Nanobody design against a Microbacterium VapC toxin

The target is a type II toxin-antitoxin system VapC family toxin from Microbacterium: MILYVDASAVVPLVFDEPTSTRCRHLWDSASAFVSARATYVEVAAAIASAVRASRIDQTEADEARVLLDILWSDVSVVELDELLMLSAADCAREFRLRGYDAVHCASAISAAGVDAVSASGDRALLRAWLEVGLTVADVAE

The starting nanobody, numbered sequentially along its chain, is: QVQLQESGGGLVQPGGSLRLSCAASGTIIGSSVVGWYRQAPGKERELVASILGSGRTFYAESVEGRFTISRDNVKNTLYLQMNSLKPEDTAMYYCRDFWYNSWGQGTQVTVSS

Folding the sequences together gives this model.
Amino acid sequence: MILYVDASAVVPLVFDEPTSTRCRHLWDSASAFVSARATYVEVAAAIASAVRASRIDQTEADEARVLLDILWSDVSVVELDELLMLSAADCAREFRLRGYDAVHCASAISAAGVDAVSASGDRALLRAWLEVGLTVADVAE
Amino acid sequence: QVQLQESGGGLVQPGGSLRLSCAASGTIIGSSVVGWYRQAPGKERELVASILGSGRTFYAESVEGRFTISRDNVKNTLYLQMNSLKPEDTAMYYCRDFWYNSWGQGTQVTVSS
Repeated sequence: MILYVDASAVVPLVFDEPTSTRCRHLWDSASAFVSARATYVEVAAAIASAVRASRIDQTEADEARVLLDILWSDVSVVELDELLMLSAADCAREFRLRGYDAVHCASAISAAGVDAVSASGDRALLRAWLEVGLTVADVAE
Repeated sequence: QVQLQESGGGLVQPGGSLRLSCAASGTIIGSSVVGWYRQAPGKERELVASILGSGRTFYAESVEGRFTISRDNVKNTLYLQMNSLKPEDTAMYYCRDFWYNSWGQGTQVTVSS
């Protein structure tokens, strides 16, 4: 299968979270990976935030960045061009999504195919994806 | 529990070759993210190469074109083929499984005339 991931499906891969085991299983079961260009910086920001909250130390954060770069090398990236951003604006209005969720909604639609699954832990995003007919995986279950 | 055992290190002259092996149990190398790190005396441990479940590989710039990571899913073994070895490749080499954050004991590679 082709797996689209938002940041909430990648963060548990790079440092331990309650959802890590499920996210690793989803990743291991996929043959190709897709995400939005913004996902990289969202995950990098989550690593930095975890350090500030004392959830991980700087050594763990450095290792998480190494793993992010390894995983990201295997990701086909949806670029955030003008057409995608206009589609994201439509998603934000239609499904009442916050900015980054709207970007992921539009990005997953643009990557949609017969063998695609879209993974997130965000309920609003999962609901929007279901409404547009995408196959979803909830990483929080 | 994950156990990783490296072998194949040794003393080699500059320009020589070595193949490192990492035998694994408690994890499936073909379904994990695995790689090789190295640590030279007085330096921080650094990533050398990795291979993902998809088969995609990643190399540090310092070894690209000279080193090749591979795996044998039947033997559940990770390999690092090291060609055109240089004195700066002298280090303890470690196998790592990223999903279980597990490390081997290491195997020494020494490149010297």

All structures and changes in binding described here are computed predictions, not laboratory measurements.

The first trial is p.Ser50Gly, and predicted affinity falls far below that of the starting design, which is the reference until a variant improves on it. In the binder's CDR2, Ser50 rests against target Ile70. With glycine there is no reliable placement of the binder, so new contacts cannot be read. Removing the side chain may leave a gap over Ile70 or loosen the backbone.

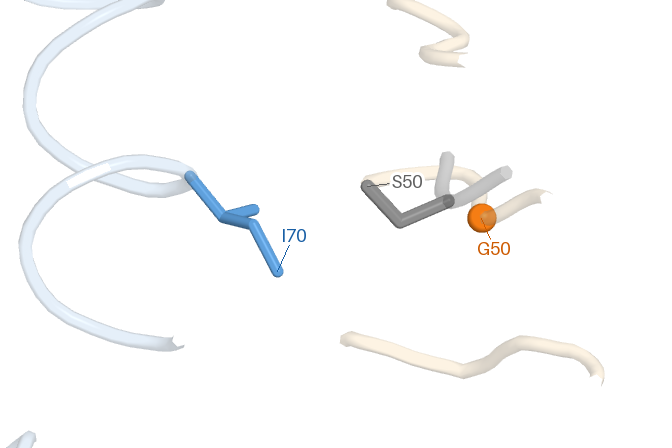
The p.Ser50Gly edit beside target Ile70, with the old side chain in gray, the new residue in orange and the target in blue. Only one of the repeated predictions is pictured each time, with dashes for its possible hydrogen bonds; the text counts only contacts that most of the models share.

The binder next receives p.Ser31Tyr + p.Arg56His + p.Phe98Met, and the outcome is a large decline in predicted binding. In the reference, CDR1 Ser31 grazes target Asp28, CDR2 Arg56 forms a salt bridge with target Asp74, and CDR3 Phe98 covers target Leu67 and Ile70. The variant has no dependable pose, and the loss cannot be assigned to one edit.

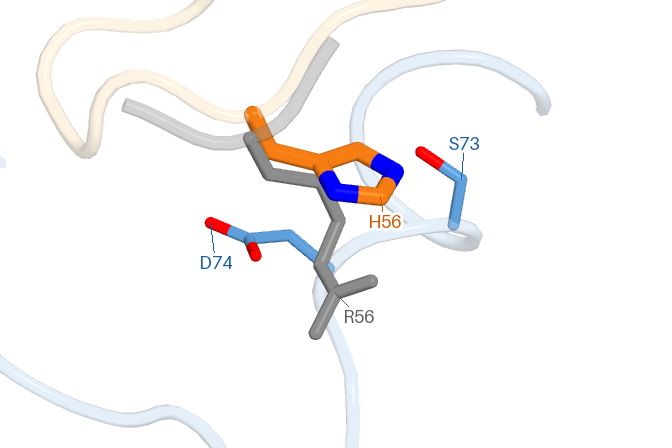
The p.Arg56His edit with target Ser73 and Asp74.

Introduced together, p.Ile28Thr + p.Arg56Lys + p.Tyr100Asp give a greatly improved predicted affinity, and all three enter the reference. Binder Lys56 still lies against target Ser73 and Asp74, but lacks arginine's salt bridge and its hydrogen bond to the Ser73 backbone. Binder positions 28 in CDR1 and 100 in CDR3 make no lasting contact before or after, while binder Phe58 gains one with target Asp69. These contacts do not explain so large a gain, though they suggest that this salt bridge is dispensable.

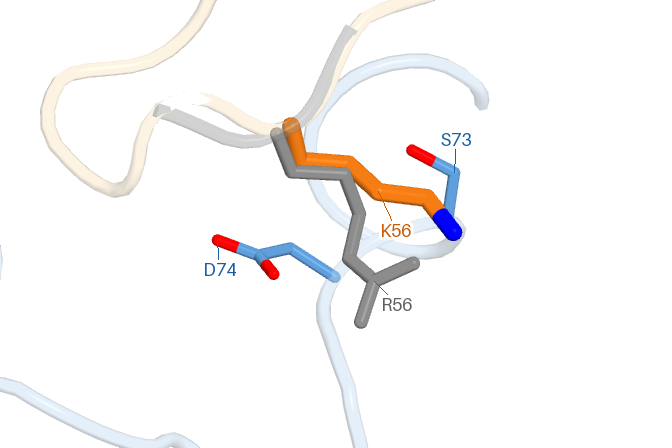
The p.Arg56Lys edit with target Ser73 and Asp74.

The p.Leu52Ile + p.Ser54Leu + p.Phe58Arg variant is expected to lose much of the reference's affinity. All three CDR2 positions give up contacts. Leu52 spans target Ile70, Leu71 and Asp74, whereas isoleucine reaches only Leu71. Leu54 cannot make serine's hydrogen bond to target Asp74, and Arg58 keeps target Ser73 but leaves Asp69 and Ile70. The hydrogen bond from framework Tyr37 to target Glu63 also disappears, and other contacts rearrange, suggesting that the whole binder shifts.

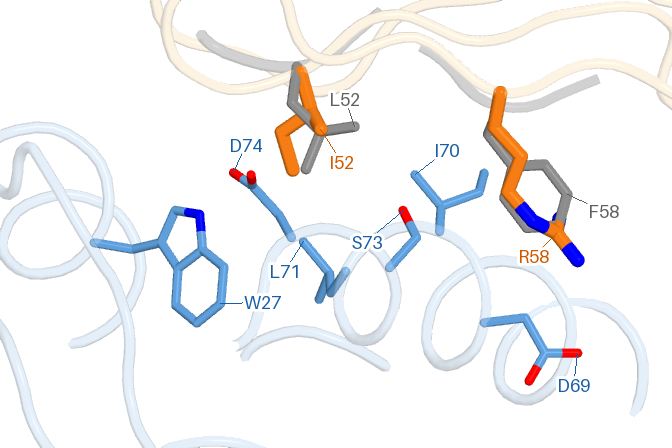
The p.Leu52Ile and p.Phe58Arg edits with target Trp27, Asp69, Ile70, Leu71, Ser73 and Asp74.

For p.Ser50Glu + p.Phe58Leu, the prediction is a steep decline from the reference. Binder Ser50 and Phe58 both touch target Ile70, and the variant yields no trustworthy complex. A longer, charged side chain at position 50 plausibly fits poorly against that hydrophobic residue, but the trial does not separate the two edits.

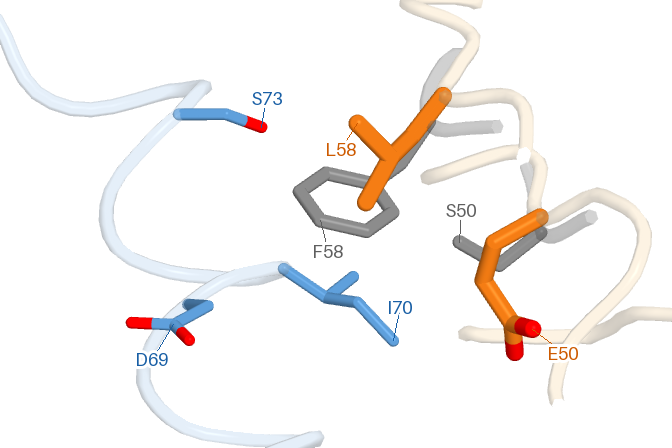
The p.Ser50Glu and p.Phe58Leu edits with target Asp69, Ile70 and Ser73.

A single edit is made, p.Phe58Ile, and modelled binding improves, so this becomes the reference. Binder Ile58 retains the contacts with target Ile70 and Ser73 and drops the one with Asp69. An aromatic ring appears unnecessary here, and a more compact side chain may sit more easily against the target helix.

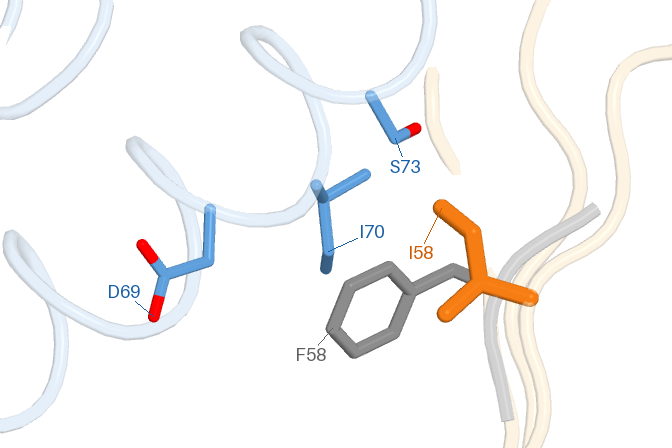
The p.Phe58Ile edit with target Asp69, Ile70 and Ser73.

With p.Gly53Ser + p.Trp99Phe in the binder, predicted affinity is compromised. In CDR3, Trp99 nestles among target Leu13, Arg24, Trp27, Leu67 and Leu71, and hydrogen-bonds to Asp28 and, through its own backbone, to Arg24. Phenylalanine, smaller and without a ring NH, keeps only the packing with Arg24 and Leu67. Binder Ser53 just brushes target Trp27 and Asp28, and binder Ser31 picks up a hydrogen bond to Asp28. Loss of the indole is the likelier cause, although it is not isolated.

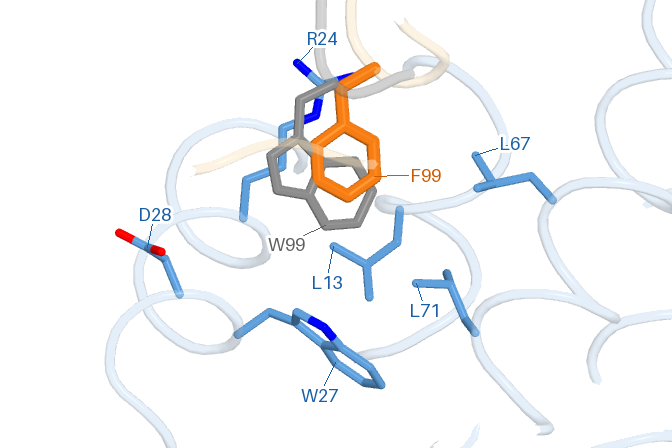
The p.Trp99Phe edit with target Leu13, Arg24, Trp27, Asp28, Leu67 and Leu71.

The p.Ser54Ala + p.Phe98Leu variant is predicted to bind far more weakly than the reference. It removes the binder hydroxyl that bonds to target Asp74 and the ring that covers target Leu67 and Ile70. No convincing bound arrangement emerges, and either loss could contribute.

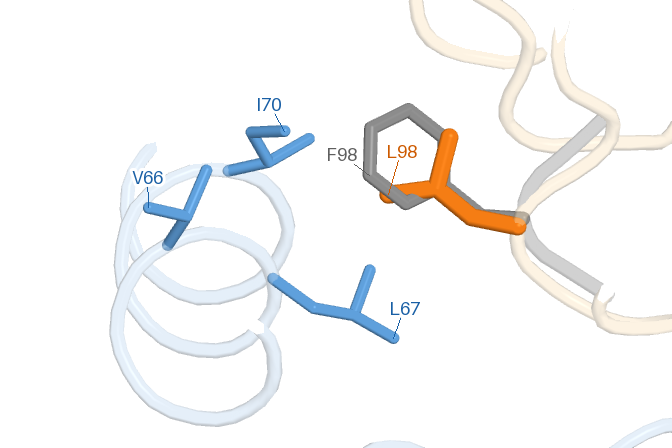
The p.Phe98Leu edit with target Val66, Leu67 and Ile70.

Computed affinity for p.Val33Ile + p.Trp99Ile shows a large drop from the reference. CDR1 Val33 lies at the edge of contact with target Leu67, Ile70 and Leu71, and the variant cannot be placed with confidence. Isoleucine at binder position 99 offers neither tryptophan's broad face nor its donor for target Asp28, which may explain the drop, though added bulk at position 33 could also matter.

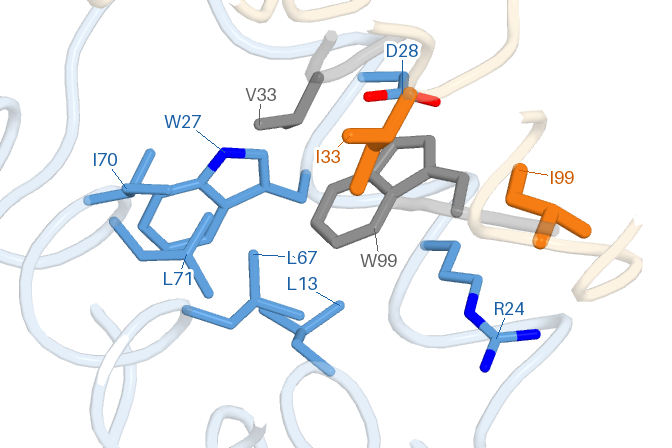
The p.Val33Ile and p.Trp99Ile edits with target Leu13, Arg24, Trp27, Asp28, Leu67, Ile70 and Leu71.

The edit p.Ser54Ala is then made alone, and the outcome is a large decline in predicted binding. Binder Ser54 hydrogen-bonds to target Asp74, whereas alanine hardly reaches it. Since the two side chains differ only by a hydroxyl, this is good evidence that the target carboxylate needs a donor. It also shows that the earlier pairing with p.Phe98Leu says little about leucine at binder position 98.

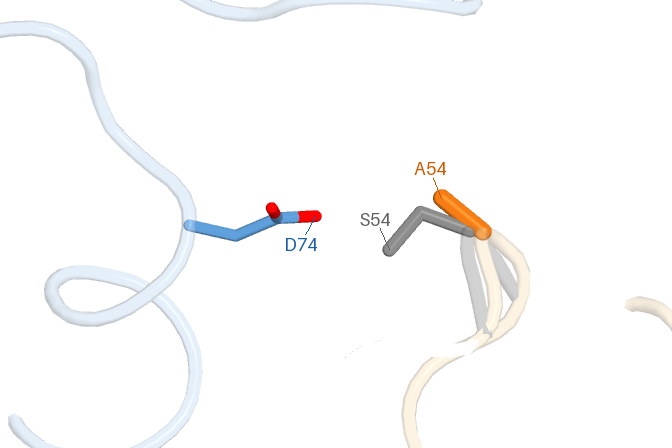
The p.Ser54Ala edit with target Asp74.

Introduced into the binder, p.Val33Ile + p.Leu52Ile + p.Arg96Gly leave predicted affinity severely compromised. Glycine removes the CDR3 side chain that forms a salt bridge with target Glu63, while the two isoleucines reshape the surface facing target Ile70 and Leu71. The resulting pose is too uncertain to show which change matters most.

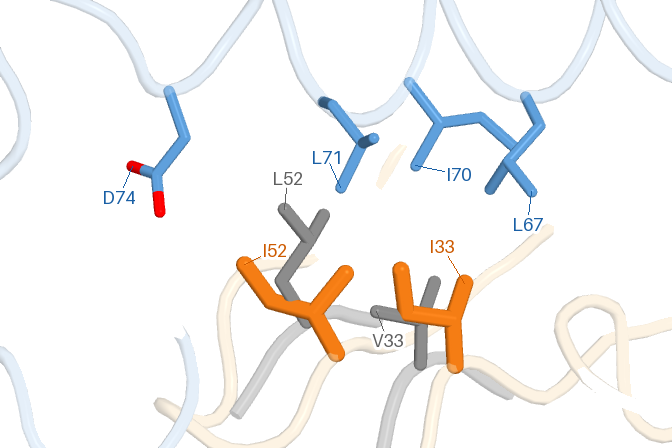
The p.Val33Ile and p.Leu52Ile edits with target Leu67, Ile70, Leu71 and Asp74.

The p.Ser54Lys + p.Lys56Ser + p.Ile58His variant is expected to lose affinity. Binder Lys54 bonds to the backbone of target Asp28, leaving binder Ser56 to take over the hydrogen bond to target Asp74. Binder His58 has no stable contact, and binder Trp99 loses its hold on target Asp28, Leu67 and Leu71. The substitute donor may soften the loss, but the interface seems to rearrange at the tryptophan's expense.

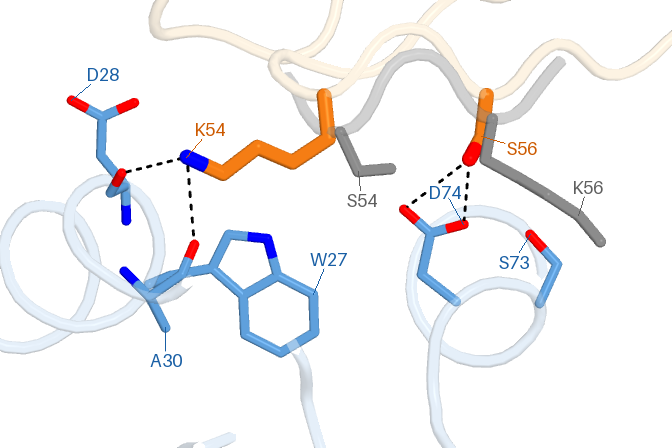
The p.Ser54Lys and p.Lys56Ser edits with target Trp27, Asp28, Ala30, Ser73 and Asp74.

For p.Ser54Thr + p.Ile58Asn, the prediction is an improvement over the reference, and both edits are carried forward. Binder Thr54 keeps the hydrogen bond to target Asp74 and, with its extra methyl group, now fits against Phe33 and Asp74 of the target. Binder Asn58 exchanges packing against target Ile70 and Ser73 for a hydrogen bond to Ser73. Both changes look chemically suitable, and neither can take the credit alone.

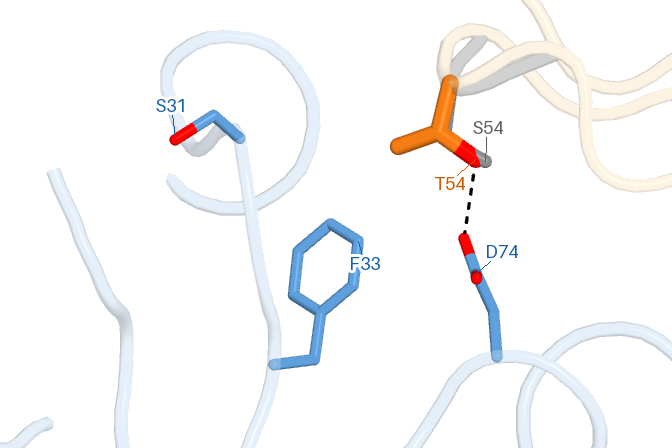
The p.Ser54Thr edit with target Ser31, Phe33 and Asp74.

The binder is changed by p.Ser50Phe + p.Leu52Ile + p.Phe98Asn, and modelled binding declines sharply. All three original side chains meet target Ile70, and the variant settles into no reliable pose. A ring at position 50 may crowd this patch, while asparagine at 98 would put a polar amide against a hydrophobic surface.

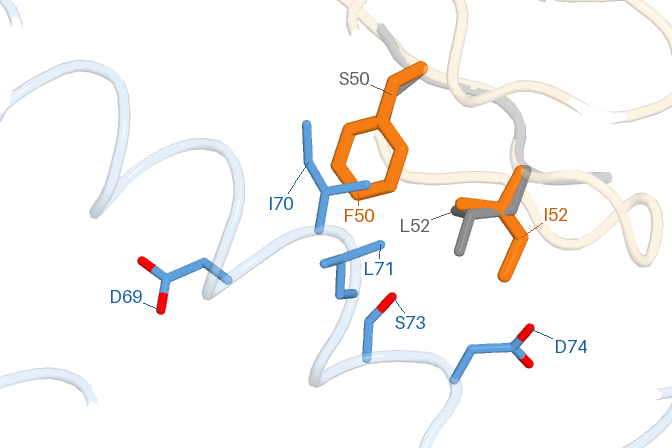
The p.Ser50Phe and p.Leu52Ile edits, laid onto the reference pose, with target Asp69, Ile70, Leu71, Ser73 and Asp74.

Together, p.Leu52Arg + p.Arg96Gln + p.Trp99Asp give a much poorer predicted affinity. Binder Leu52 and Trp99 both lie against target Leu71, and Arg96 pairs with target Glu63. There is no credible new complex to inspect, but putting charges at two largely hydrophobic contacts while neutralizing a salt bridge offers several plausible reasons for the loss.

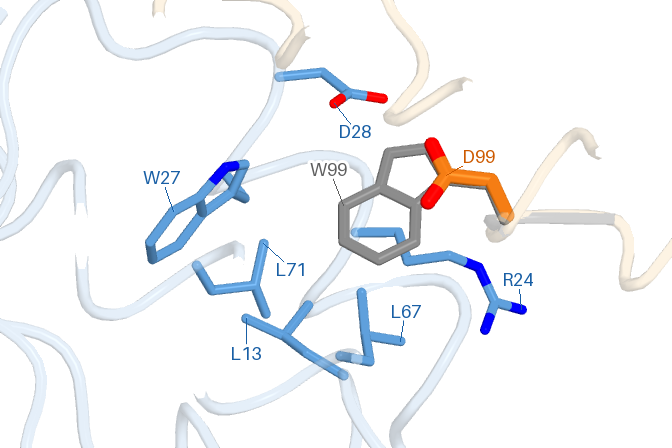
The p.Trp99Asp edit, laid onto the reference pose, with target Leu13, Arg24, Trp27, Asp28, Leu67 and Leu71.

The p.Trp99His variant is predicted to lose a great deal of affinity. Histidine could in principle donate a hydrogen bond to target Asp28, as tryptophan does, yet the binder's placement becomes uncertain. This trial isolates position 99 and suggests that a smaller, more polar ring cannot fill the space among target Leu13, Trp27, Leu67 and Leu71.

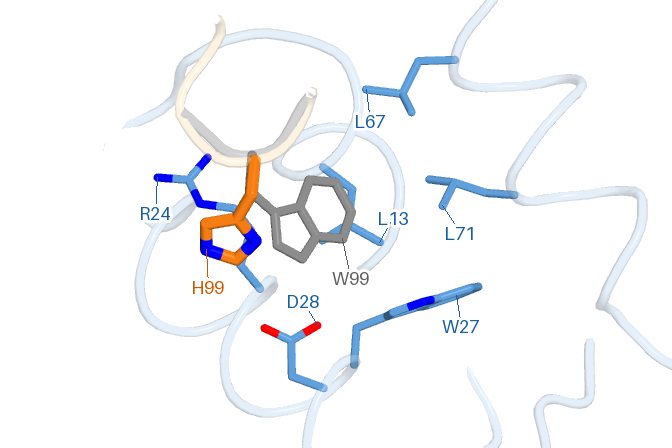
The p.Trp99His edit, laid onto the reference pose, with target Leu13, Arg24, Trp27, Asp28, Leu67 and Leu71.

Computed affinity for p.Ser31Met shows no real departure from the reference, and the edit is not kept. Serine and methionine at this CDR1 position both only skim target Asp28, so the longer side chain apparently finds nothing more to hold.

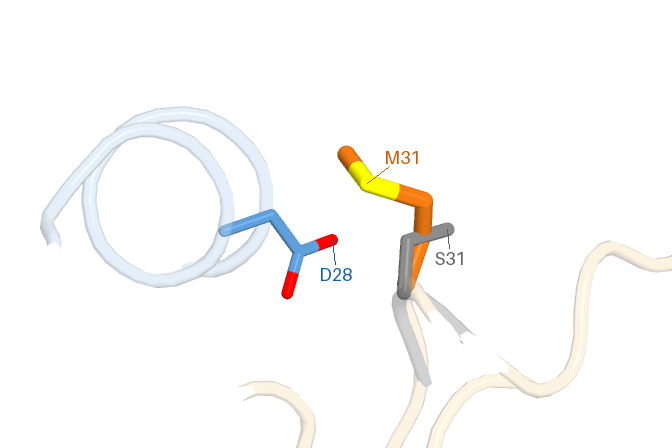
The p.Ser31Met edit with target Asp28.

The binder receives p.Lys56Arg + p.Asn58Phe + p.Trp99Phe, and the outcome is a large decline in predicted binding. Binder Arg56 recovers its salt bridge to target Asp74 and its bond to the Ser73 backbone, but binder Phe58 makes no consistent contact. Binder Phe99 keeps target Arg24, Trp27 and Leu71 while losing Leu13, Leu67 and the bond to Asp28. Binder Leu47 and Ser50 also leave target Ile70, and binder Leu52 leaves target Leu71. The restored charge pair seems unable to offset these losses.

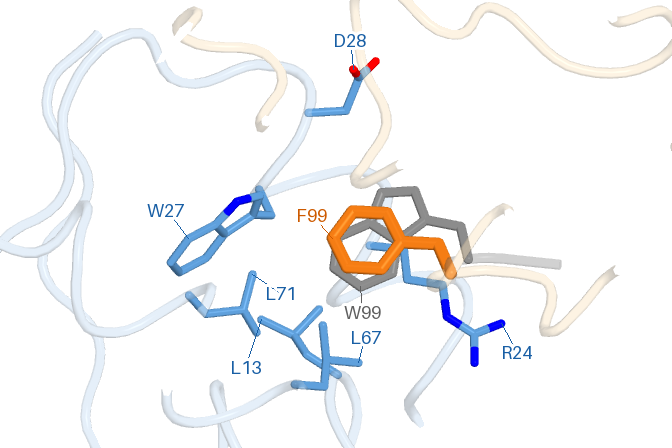
The p.Trp99Phe edit with target Leu13, Arg24, Trp27, Asp28, Leu67 and Leu71.

The best design overall carries p.Ile28Thr + p.Ser54Thr + p.Arg56Lys + p.Phe58Asn + p.Tyr100Asp. It is predicted to bind far better than the starting nanobody, with a confidently modelled interface. Its sequence is: QVQLQESGGGLVQPGGSLRLSCAASGTTIGSSVVGWYRQAPGKERELVASILGTGKTNYAESVEGRFTISRDNVKNTLYLQMNSLKPEDTAMYYCRDFWDNSWGQGTQVTVSS

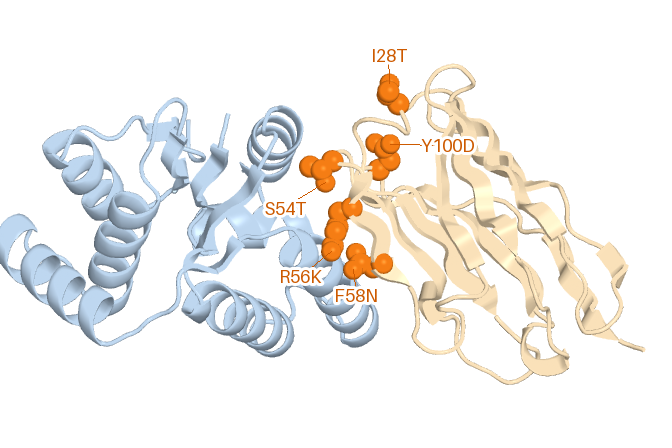
The whole final complex, with the target in pale blue, the binder in pale orange and the side chains that differ from the start as orange spheres.

The predictions favor a binder that covers the target's hydrophobic helical surface and supplies partners for the acidic residues around it. Tryptophan is preferred at binder position 99, where it spans target Leu13, Arg24, Trp27, Leu67 and Leu71 and bonds to Asp28. Every variant replacing it fares worse, although only histidine is tested alone. Around target Ile70, the favored binder residues are hydrophobic Leu47, Leu52 and Phe98, with a small serine at position 50. Of these, only the serine is supported by a single-edit trial.

At the polar edges, the predictions favor a short hydroxyl side chain at binder position 54 for target Asp74, with threonine in the best design, and retain binder Tyr37 and Arg96 opposite target Glu63. Binder position 58 does better with isoleucine than phenylalanine, and better again with asparagine when Thr54 accompanies it. Lys56 serves without a salt bridge and is best kept with Thr28 and Asp100, since their contributions are not separated. The edits to avoid are those that shrink Trp99, remove the hydroxyl at 54 or strip position 50 to glycine, and, less certainly, those that bring charge or extra bulk against the target's Ile70 patch.